The target is a bacterial deoxyuridine 5'-triphosphate nucleotidohydrolase, with the sequence: MVEVQIRMEAGCSDLFPAKAHDDDAAYDLHSREDLTIDVGEVKLVKTGIFMALPVGYEAQVRPRSGLALKKGVTVLNTPGTIDAGYRGEVGVIMINAGCEPFKVARGDRIAQMVIQELPKVKLVATEELPSSERGAGGFGSTGVSQQR

The starting design is a minibinder of 90 residues: GKVVVLRQRVRGPGYTVDLRVRFEIDPNDPEDRKLEKKVKRYFRLSRILLRLAEADIIEKLVEKVARDHRKILEERAKNVVITYRVRFRR

Co-folded model of the target and the binder:
């Protein structure tokens, strides 16, 4: 089991990231602020979470589908990437692309966070790529670029 | 009256949405000009929602977007027609 150290802003221990169900892939992120995001407005919403991801791991900030469906609000830079070296506060860059102002209350669930292990990768420069059955069209796939 | 037609094709993960909004306003009425600006702004913003959605919610989301356009328009605009189509890539 991989441990990720979490420090909460003073007065924000109640906002610790949690899964709604133990088998969920994502942790809920909560606002530590009260604020309004007007139509077309972009706001950085603070969560009170500071984290130390182990090297080889990343966190992604993703929108909640319920906010998009009900309010037209989403995470502008989804998926927002948090690198292992980042020690600043986790923030959610929200945009109101709906038709009315969106009010955020402290404690509201504003986003989801997924933590993933990254493979070790070395990028090697080459002038030519090896052949493949898929080519640009994707083998075993009729979707990505099959239109040939 | 002035006929306004807004059209967009939005490509997202595993889907394409076509959305068309047509309505009529009096271009000499300041309130109708304000409405046109408001709905045009929302039309542009809705592209963000439609592009970033996941395929499992996109049909419900485009329905919401269509309803919201109608809600904005129906106080003043005439002959409001909103059509949309969602196409899935396998």
């Amino acid at each position: 089991m991989v441990e990720v150290q979490i420090r909460m802003e003073a007065g924000c221990s109640d906002l610790f990231p949690a899964k709604a169900h133990d088998d969920d892939a994502a942790y809920d992120l909560h606002s530590r602020e009260d604020l309004t995001i007007d139509v077309g407005e972009v706001k950085l919403v603070k969560t009170g979470i500071f984290m130390a991801l182990p090297v080889g791991y990343e966190a992604q900030v993703r929108p909640r589908s319920g906010l998009a469906l009900k309010k037209g609000v989403t995470v502008l830079n989804t998926p927002g990437t948090i690198d292992a070296g980042y020690r600043g506060e986790v923030g959610v860059i929200m945009i109101n692309a709906g038709c009315e102002p969106f009010k955020v209350a402290r404690g509201d669930r504003i986003a989801q966070m997924v933590i993933q292990e990254l493979p070790k990768v070395k990028l090697v420069a080459t002038e030519e790529l090896p052949s493949s059955e898929r080519g640009a069209g994707g083998f075993g796939s009729t979707g990505v670029s099959q239109q040939r | 009256g002035k006929v306004v037609v807004l059209r967009q094709r939005v490509r997202g993960p595993g889907y394409t949405v076509d959305l068309r909004v047509r309505f009529e306003i009096d271009p000499n009425d300041p309130e109708d000009r304000k409405l046109e600006k408001k709905v045009k702004r929302y039309f542009r913003l809705s592209r963000i929602l439609l592009r970033l959605a996941e395929a499992d919610i996109i049909e419900k989301l485009v329905e919401k977007v269509a309803r919201d356009h109608r809600k904005i328009l129906e106080e003043r605009a005439k002959n409001v027609v909103i059509t949309y189509r969602v196409r899935f890539r396998r």

The site combines a helical stretch of the target (S65, L69, K71), strand residues (G40, T74, I95) and loops (V39, G72, A97 to C99). The binder's first helix meets it with R41, Y42, L45, I48 and L49, a loop adds I57, and the second helix brings L61, K64 and D68. Each round makes a substitution in the running best and compares the result with it. Nothing here is measured: the structures and the outcomes are all computed predictions.

Round 1 makes R90→H at the binder's C terminus, where the arginine only grazes target G143. Following this substitution, the target is predicted to be bound about as well as by the running best. The histidine keeps no lasting contact with the target, which suggests that this chain end contributes little with either side chain. R90 stays.

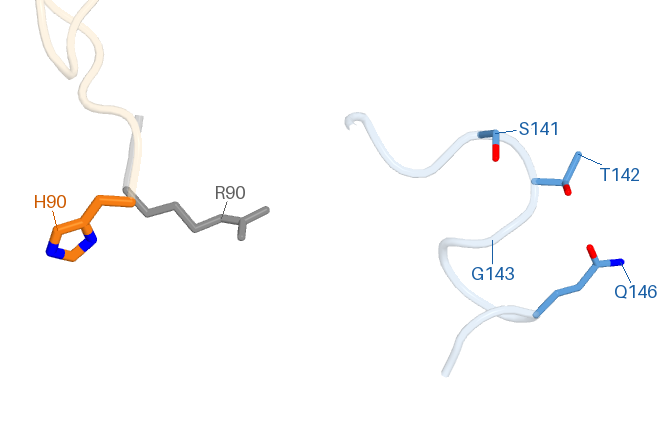
R90→H near target S141, T142, G143 and Q146, with the old side chain in gray, the new one in orange and the target's residues in blue. Each close-up shows one of several predicted models, with close polar atoms joined by dashes; only those that persist from model to model count as bonds in the text.

Round 2 makes L49→R in the first helix, where the leucine rests against target G72, T74 and A97. This variant's predicted binding is far weaker than that of the running best. No reliable placement on the target emerges, so there are no new contacts to read. A likely reason is that a long, charged side chain is hard to fit and costly to bury against these small, uncharged residues. L49 is kept.

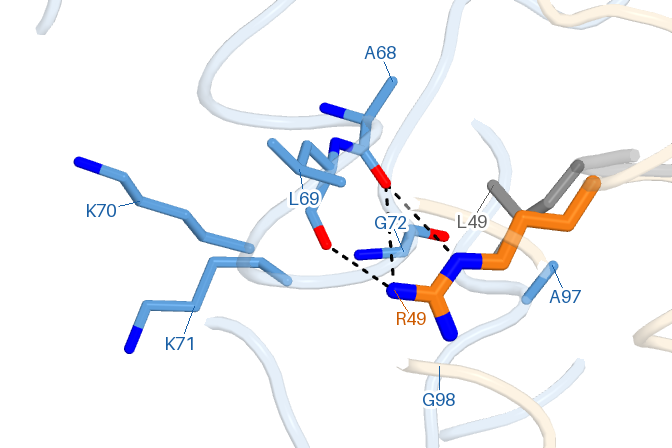
L49→R beside target A68 to G72, A97 and G98.

Round 3 makes Y42→Q, also in the first helix, replacing a ring that lies against target G98 and C99. Modelled binding under Y42→Q is improved, and the variant becomes the running best. The glutamine still touches target C99 and now hydrogen bonds to the backbone of A97 and G98, while the binder shifts on the site. Alanine and glycine offer a ring little side chain to lean on, but they leave the backbone accessible, so an amide probably suits this loop better.

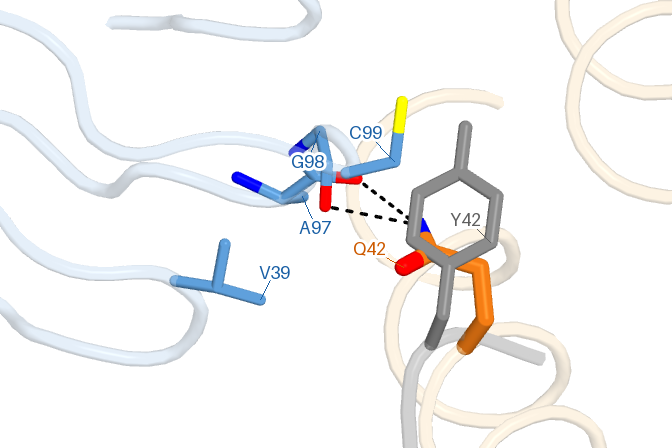
Y42→Q with target V39, A97, G98 and C99.

Round 4 makes K64→E in the second helix, where the lysine lies along target L69, K70 and K71. After this substitution, the binder is expected to show a large loss in affinity relative to the running best, and its position on the target becomes uncertain. An acid near target lysines looks attractive on paper, but proximity does not guarantee a salt bridge. The shorter glutamate may simply be unable to reproduce the way lysine fits here. The binder keeps K64.

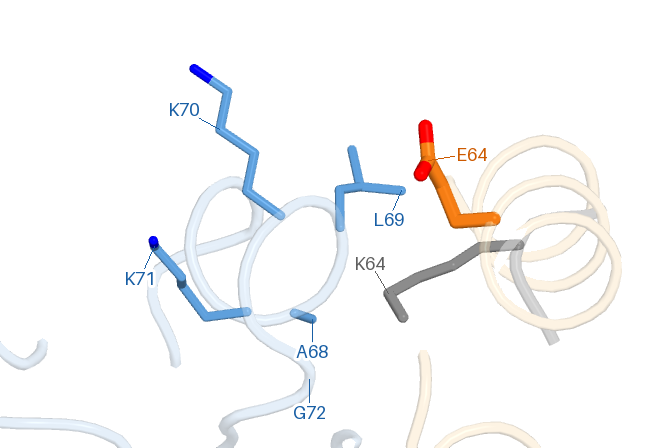
K64→E next to target A68, L69, K70, K71 and G72.

Round 5 makes R85→E in the binder's third strand, at a residue with no persistent target contact. Following the charge reversal, the target is predicted to be held about as well as by the running best. The glutamate finds no regular partner either, so the position appears to lie outside the working interface. The substitution is not carried forward.

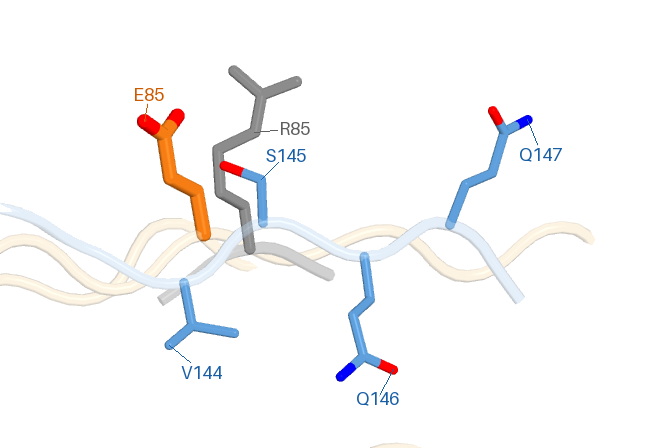
R85→E with target V144, S145, Q146 and Q147.

Round 6 makes K60→E in the second helix, where the lysine just brushes target L69. Here the computed binding is stronger than that of the running best, and E60 is carried forward alongside Q42. The glutamate also only brushes target L69, so the contacts do not explain the gain. One possibility is a longer-range effect, in which less positive charge on this helix eases its approach to target K70 and K71.

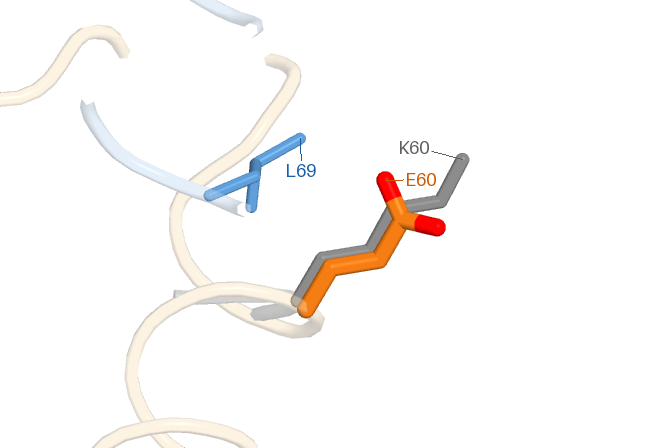
K60→E beside target L69.

Round 7 makes R41→W in the first helix. The arginine leans on target V39 and hydrogen bonds to its backbone. Predicted binding under R41→W is severely impaired. The tryptophan sits against target V39 and G40, but the hydrogen bond is gone. Contact from a broad, rigid ring apparently cannot replace a flexible donor that reaches the backbone, and R41 stays.

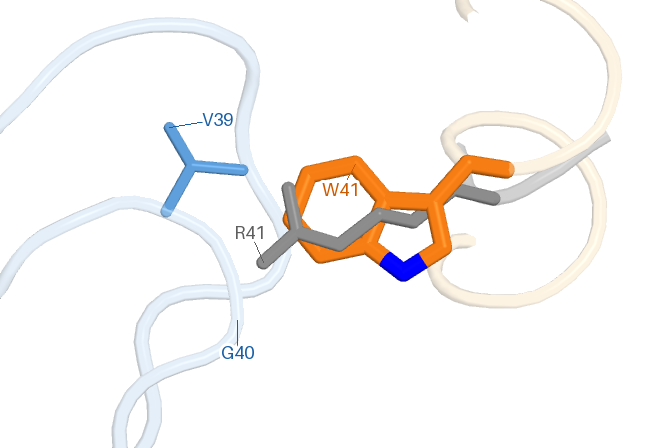
R41→W with target V39 and G40.

Round 8 returns to K64→E, now in a binder that carries E60. The lysine again starts out against target L69, K70 and K71. After the substitution, the binder shows a steep drop in predicted affinity relative to the running best, once more without a dependable bound arrangement. The acid one helical turn away does not seem to change what position 64 needs, and the lysine is retained.

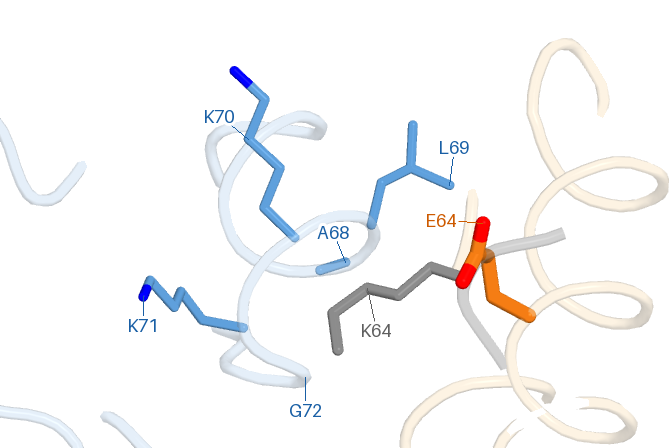
K64→E alongside the target stretch from A68 to G72.

Round 9 makes K64→Y, offering an aromatic ring where the lysine meets target L69, K70 and K71. Following this change, the target is expected to be bound far worse than by the running best. The complex cannot be modelled with any certainty. Since a neutral residue also fares badly, the negative charge of glutamate is unlikely to be the whole explanation for the earlier losses, and something about lysine itself seems to matter. The running best is unchanged.

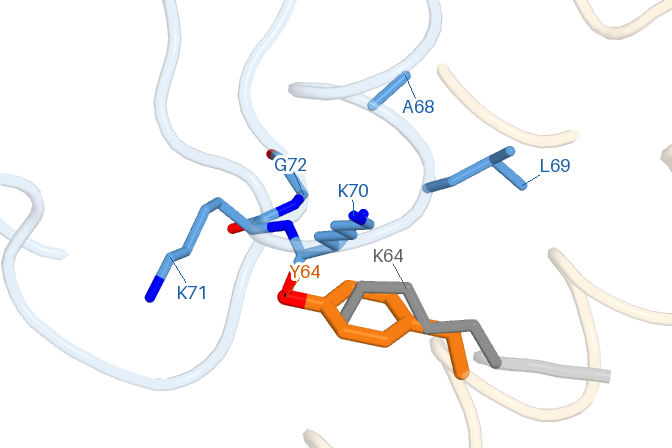
K64→Y near target A68, L69, K70, K71 and G72.

Round 10 makes I57→G in the binder's loop between the helices, where the isoleucine nestles against target S65 and L69. The glycine variant's modelled binding is much weaker than that of the running best. Position 57 loses its hold on the target, and binder L61 also loses its contact with target L69. The isoleucine probably both covers a nonpolar surface and helps position the second helix, whereas glycine has no side chain and tends to loosen a loop. I57 is kept.

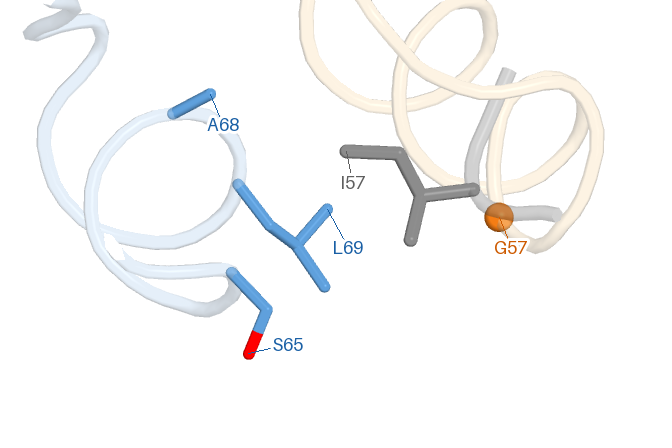
I57→G with target S65, A68 and L69.

Round 11 makes L52→V in the first helix, where the leucine touches target loop residues L76 and T78. Binding under L52→V is predicted to be roughly preserved. The smaller valine stays against target T78 and meets T74 in place of L76. This looks like an even exchange of modest contacts, and the running best keeps its leucine.

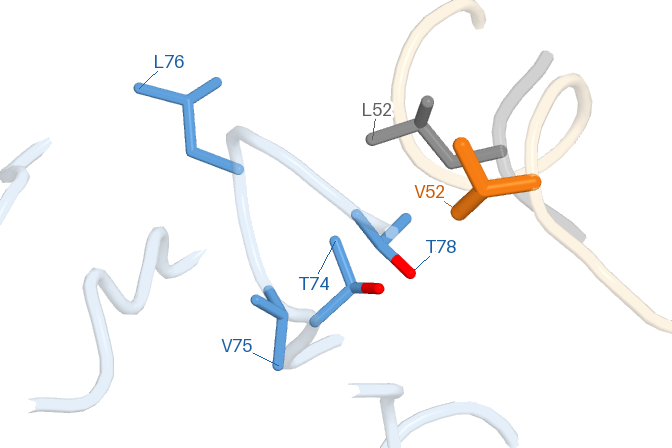
L52→V beside target T74, V75, L76 and T78.

Round 12 makes L45→M in the first helix, at a leucine seated on target G40 and A97. After L45→M, the binder is expected to lose a great deal of affinity relative to the running best. The methionine keeps those contacts and even reaches target I95, but binder R41 loses its hydrogen bond to target V39, and binder Q42 loses its bond to target A97. The longer side chain may seat the helix differently, gaining local contact at its neighbours' expense. L45 stays.

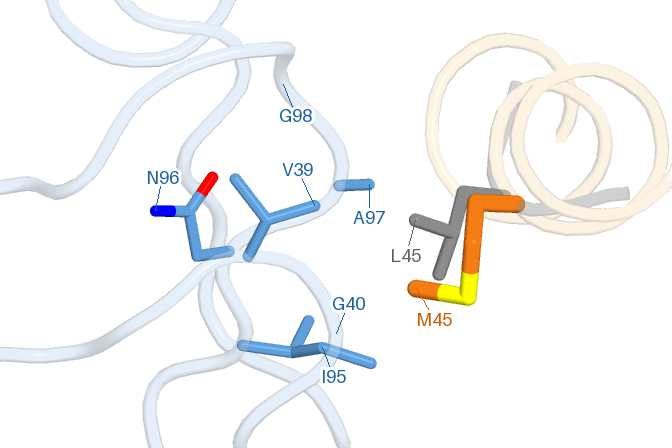
L45→M among target V39, G40 and I95 to G98.

Round 13 makes Q42→N, shortening the binder side chain that touches target C99 and hydrogen bonds to the backbone of A97 and G98. Following this substitution, the target is predicted to be bound worse than by the running best. The asparagine only skims target V39, G98 and C99, and the hydrogen bonds disappear. It carries the same amide on a stem one methylene shorter, so reach is the likely difference. Q42 is retained.

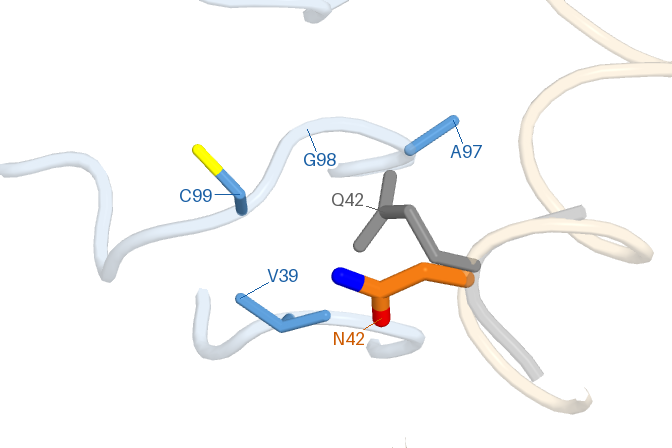
Q42→N with target V39, A97, G98 and C99.

Round 14 makes L52→F, putting a ring where the binder's leucine meets target L76 and T78. For this variant, computed binding is weaker than that of the running best. The phenylalanine keeps only the contact with target T78, and the binder moves on the site. The rigid ring may be too bulky to fit without displacing the helix, and it is not carried forward.

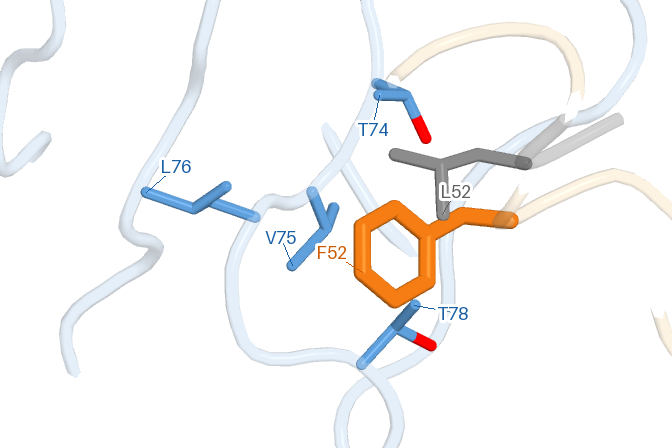
L52→F near target T74, V75, L76 and T78.

Round 15 makes K64→M, exchanging the lysine that runs along target L69, K70 and K71 for an uncharged chain of similar shape. Modelled binding under K64→M is greatly impaired. The methionine makes only glancing contact with target A68, L69 and G72. Taken with glutamate and tyrosine, this suggests that the position needs lysine's length and terminal positive charge together, although the contacts reveal no specific partner for that charge. K64 stays.

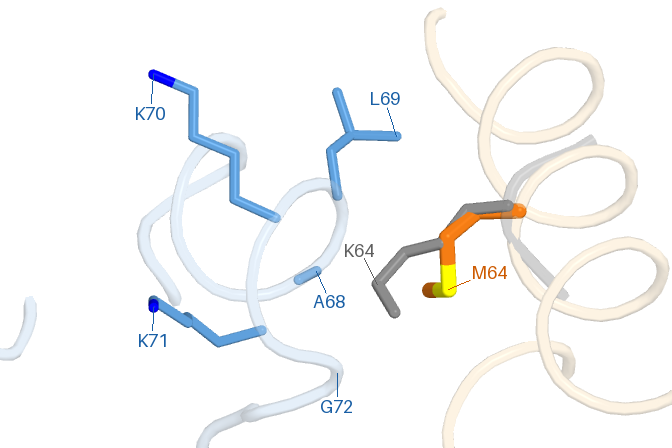
K64→M with target A68, L69, K70, K71 and G72.

Round 16 makes L52→K, bringing a charge to the spot where the leucine rests on target L76 and T78. After this substitution, the binder's predicted affinity is about level with that of the running best. The lysine touches target T78 and hydrogen bonds to the backbone of L76. The value of that bond may be offset by the cost of pinning down a flexible, charged side chain and drawing it partly out of water. The running best is unchanged.

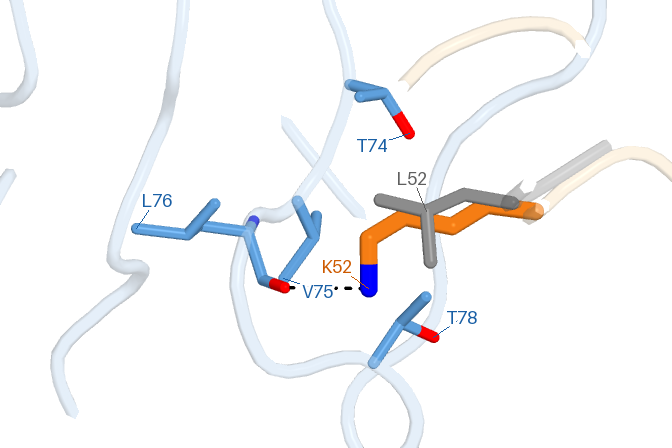
L52→K alongside target T74, V75, L76 and T78.

Round 17 makes L49→M, at a leucine that in the running best sits against target G72 and T74. Following L49→M, the target is expected to be bound much less well. The methionine retains the contact with target G72 but loses T74. Nonpolar character alone therefore seems insufficient, and leucine's branched shape is probably what fits this surface. L49 is kept.

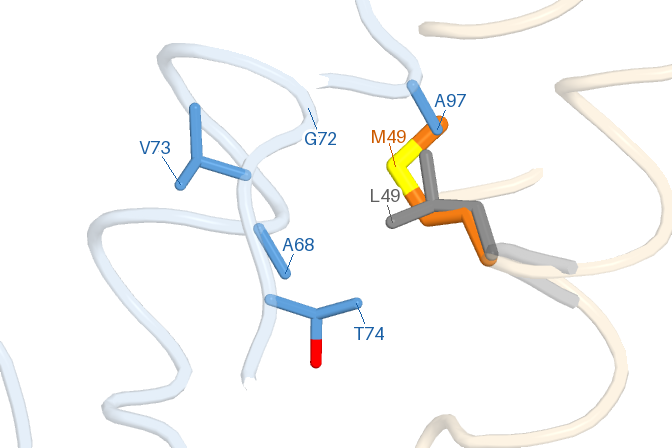
L49→M with target A68, G72, V73, T74 and A97.

Round 18 makes L49→Y, setting an aromatic side chain where that same leucine meets target G72 and T74. The tyrosine variant's predicted binding is far weaker than that of the running best, and no trustworthy bound structure results. Arginine, methionine and tyrosine differ widely in chemistry but all extend farther than leucine, which points to limited room at this position. The leucine again stays.

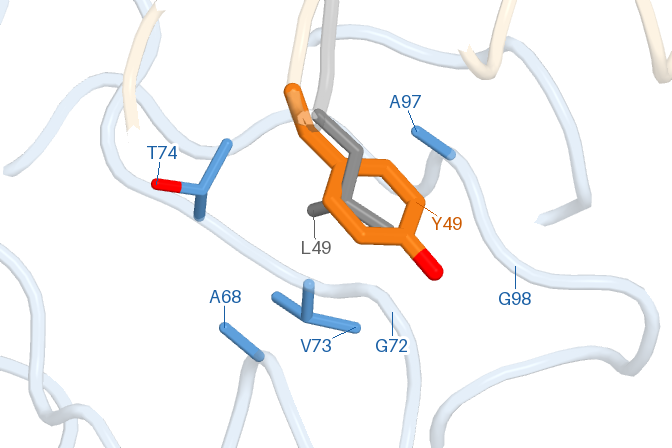
L49→Y, with the variant superimposed on the earlier design's pose, near target A68, G72 to T74, A97 and G98.

Round 19 makes L52→N, swapping the leucine against target L76 and T78 for a polar residue of similar size. Predicted binding under L52→N is greatly improved, and the variant becomes the running best. The asparagine hydrogen bonds to the backbone of target V75 and L76 while still touching T78. Elsewhere, binder I48 gains contact with target L76, binder Q42 lets go of target C99, and binder K64 lets go of target K71. Lysine also reaches this backbone, with no predicted gain, so a hydrogen bond alone is probably not enough. A short, neutral amide that can both donate and accept may engage it more fully and at less cost.

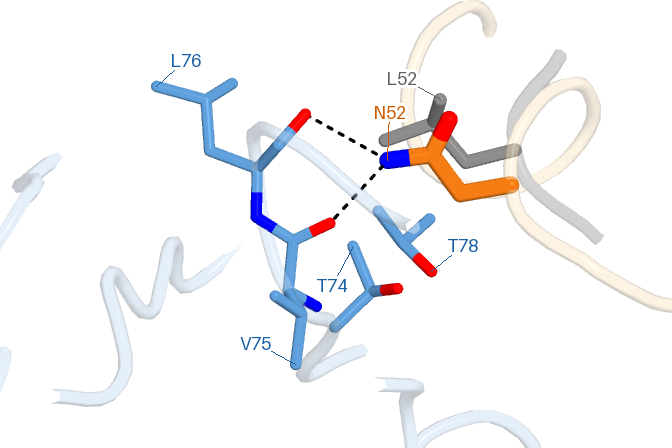
L52→N beside target T74, V75, L76 and T78.

The best design overall carries Y42→Q + K60→E + L52→N. It is predicted to bind far better than the starting design, and its interface is modelled with confidence. Its sequence is: GKVVVLRQRVRGPGYTVDLRVRFEIDPNDPEDRKLEKKVKRQFRLSRILLRNAEADIIEELVEKVARDHRKILEERAKNVVITYRVRFRR

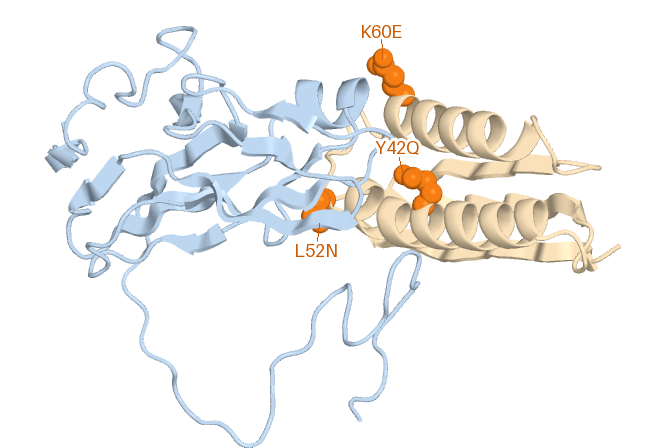
The whole final complex, with the target in pale blue, the binder in pale orange and the side chains changed by Y42→Q + K60→E + L52→N as orange spheres.

Against this target, the predictions favor a binder that combines closely fitted aliphatic side chains with hydrogen bonds to the target's backbone. The first helix supplies those bonds: R41 to target V39, Q42 to target A97 and G98, and N52 to target V75 and L76. Length appears to matter along with polarity, since glutamine is preferred to asparagine at binder position 42, while compact asparagine is preferred to lysine at 52.

For nonpolar contact, the predictions favor leucine at binder position 45, against target G40 and A97, and at 49, against target A68, G72 and T74. They also favor keeping binder I57 over target S65 and L69. On the second helix, they prefer lysine at 64 and glutamate at 60, although the contacts do not fully explain either choice. Binder I48, L61 and D68 also touch the target, but their preferences are untested, and the substitutions tried at binder positions 85 and 90 make little predicted difference.

The changes that the predictions disfavor in the binder are aromatic rings like those tried at 41, 42, 49, 52 and 64, glycine at 57, replacement of K64, and longer side chains at 45 or 49, even one as similar to leucine as methionine.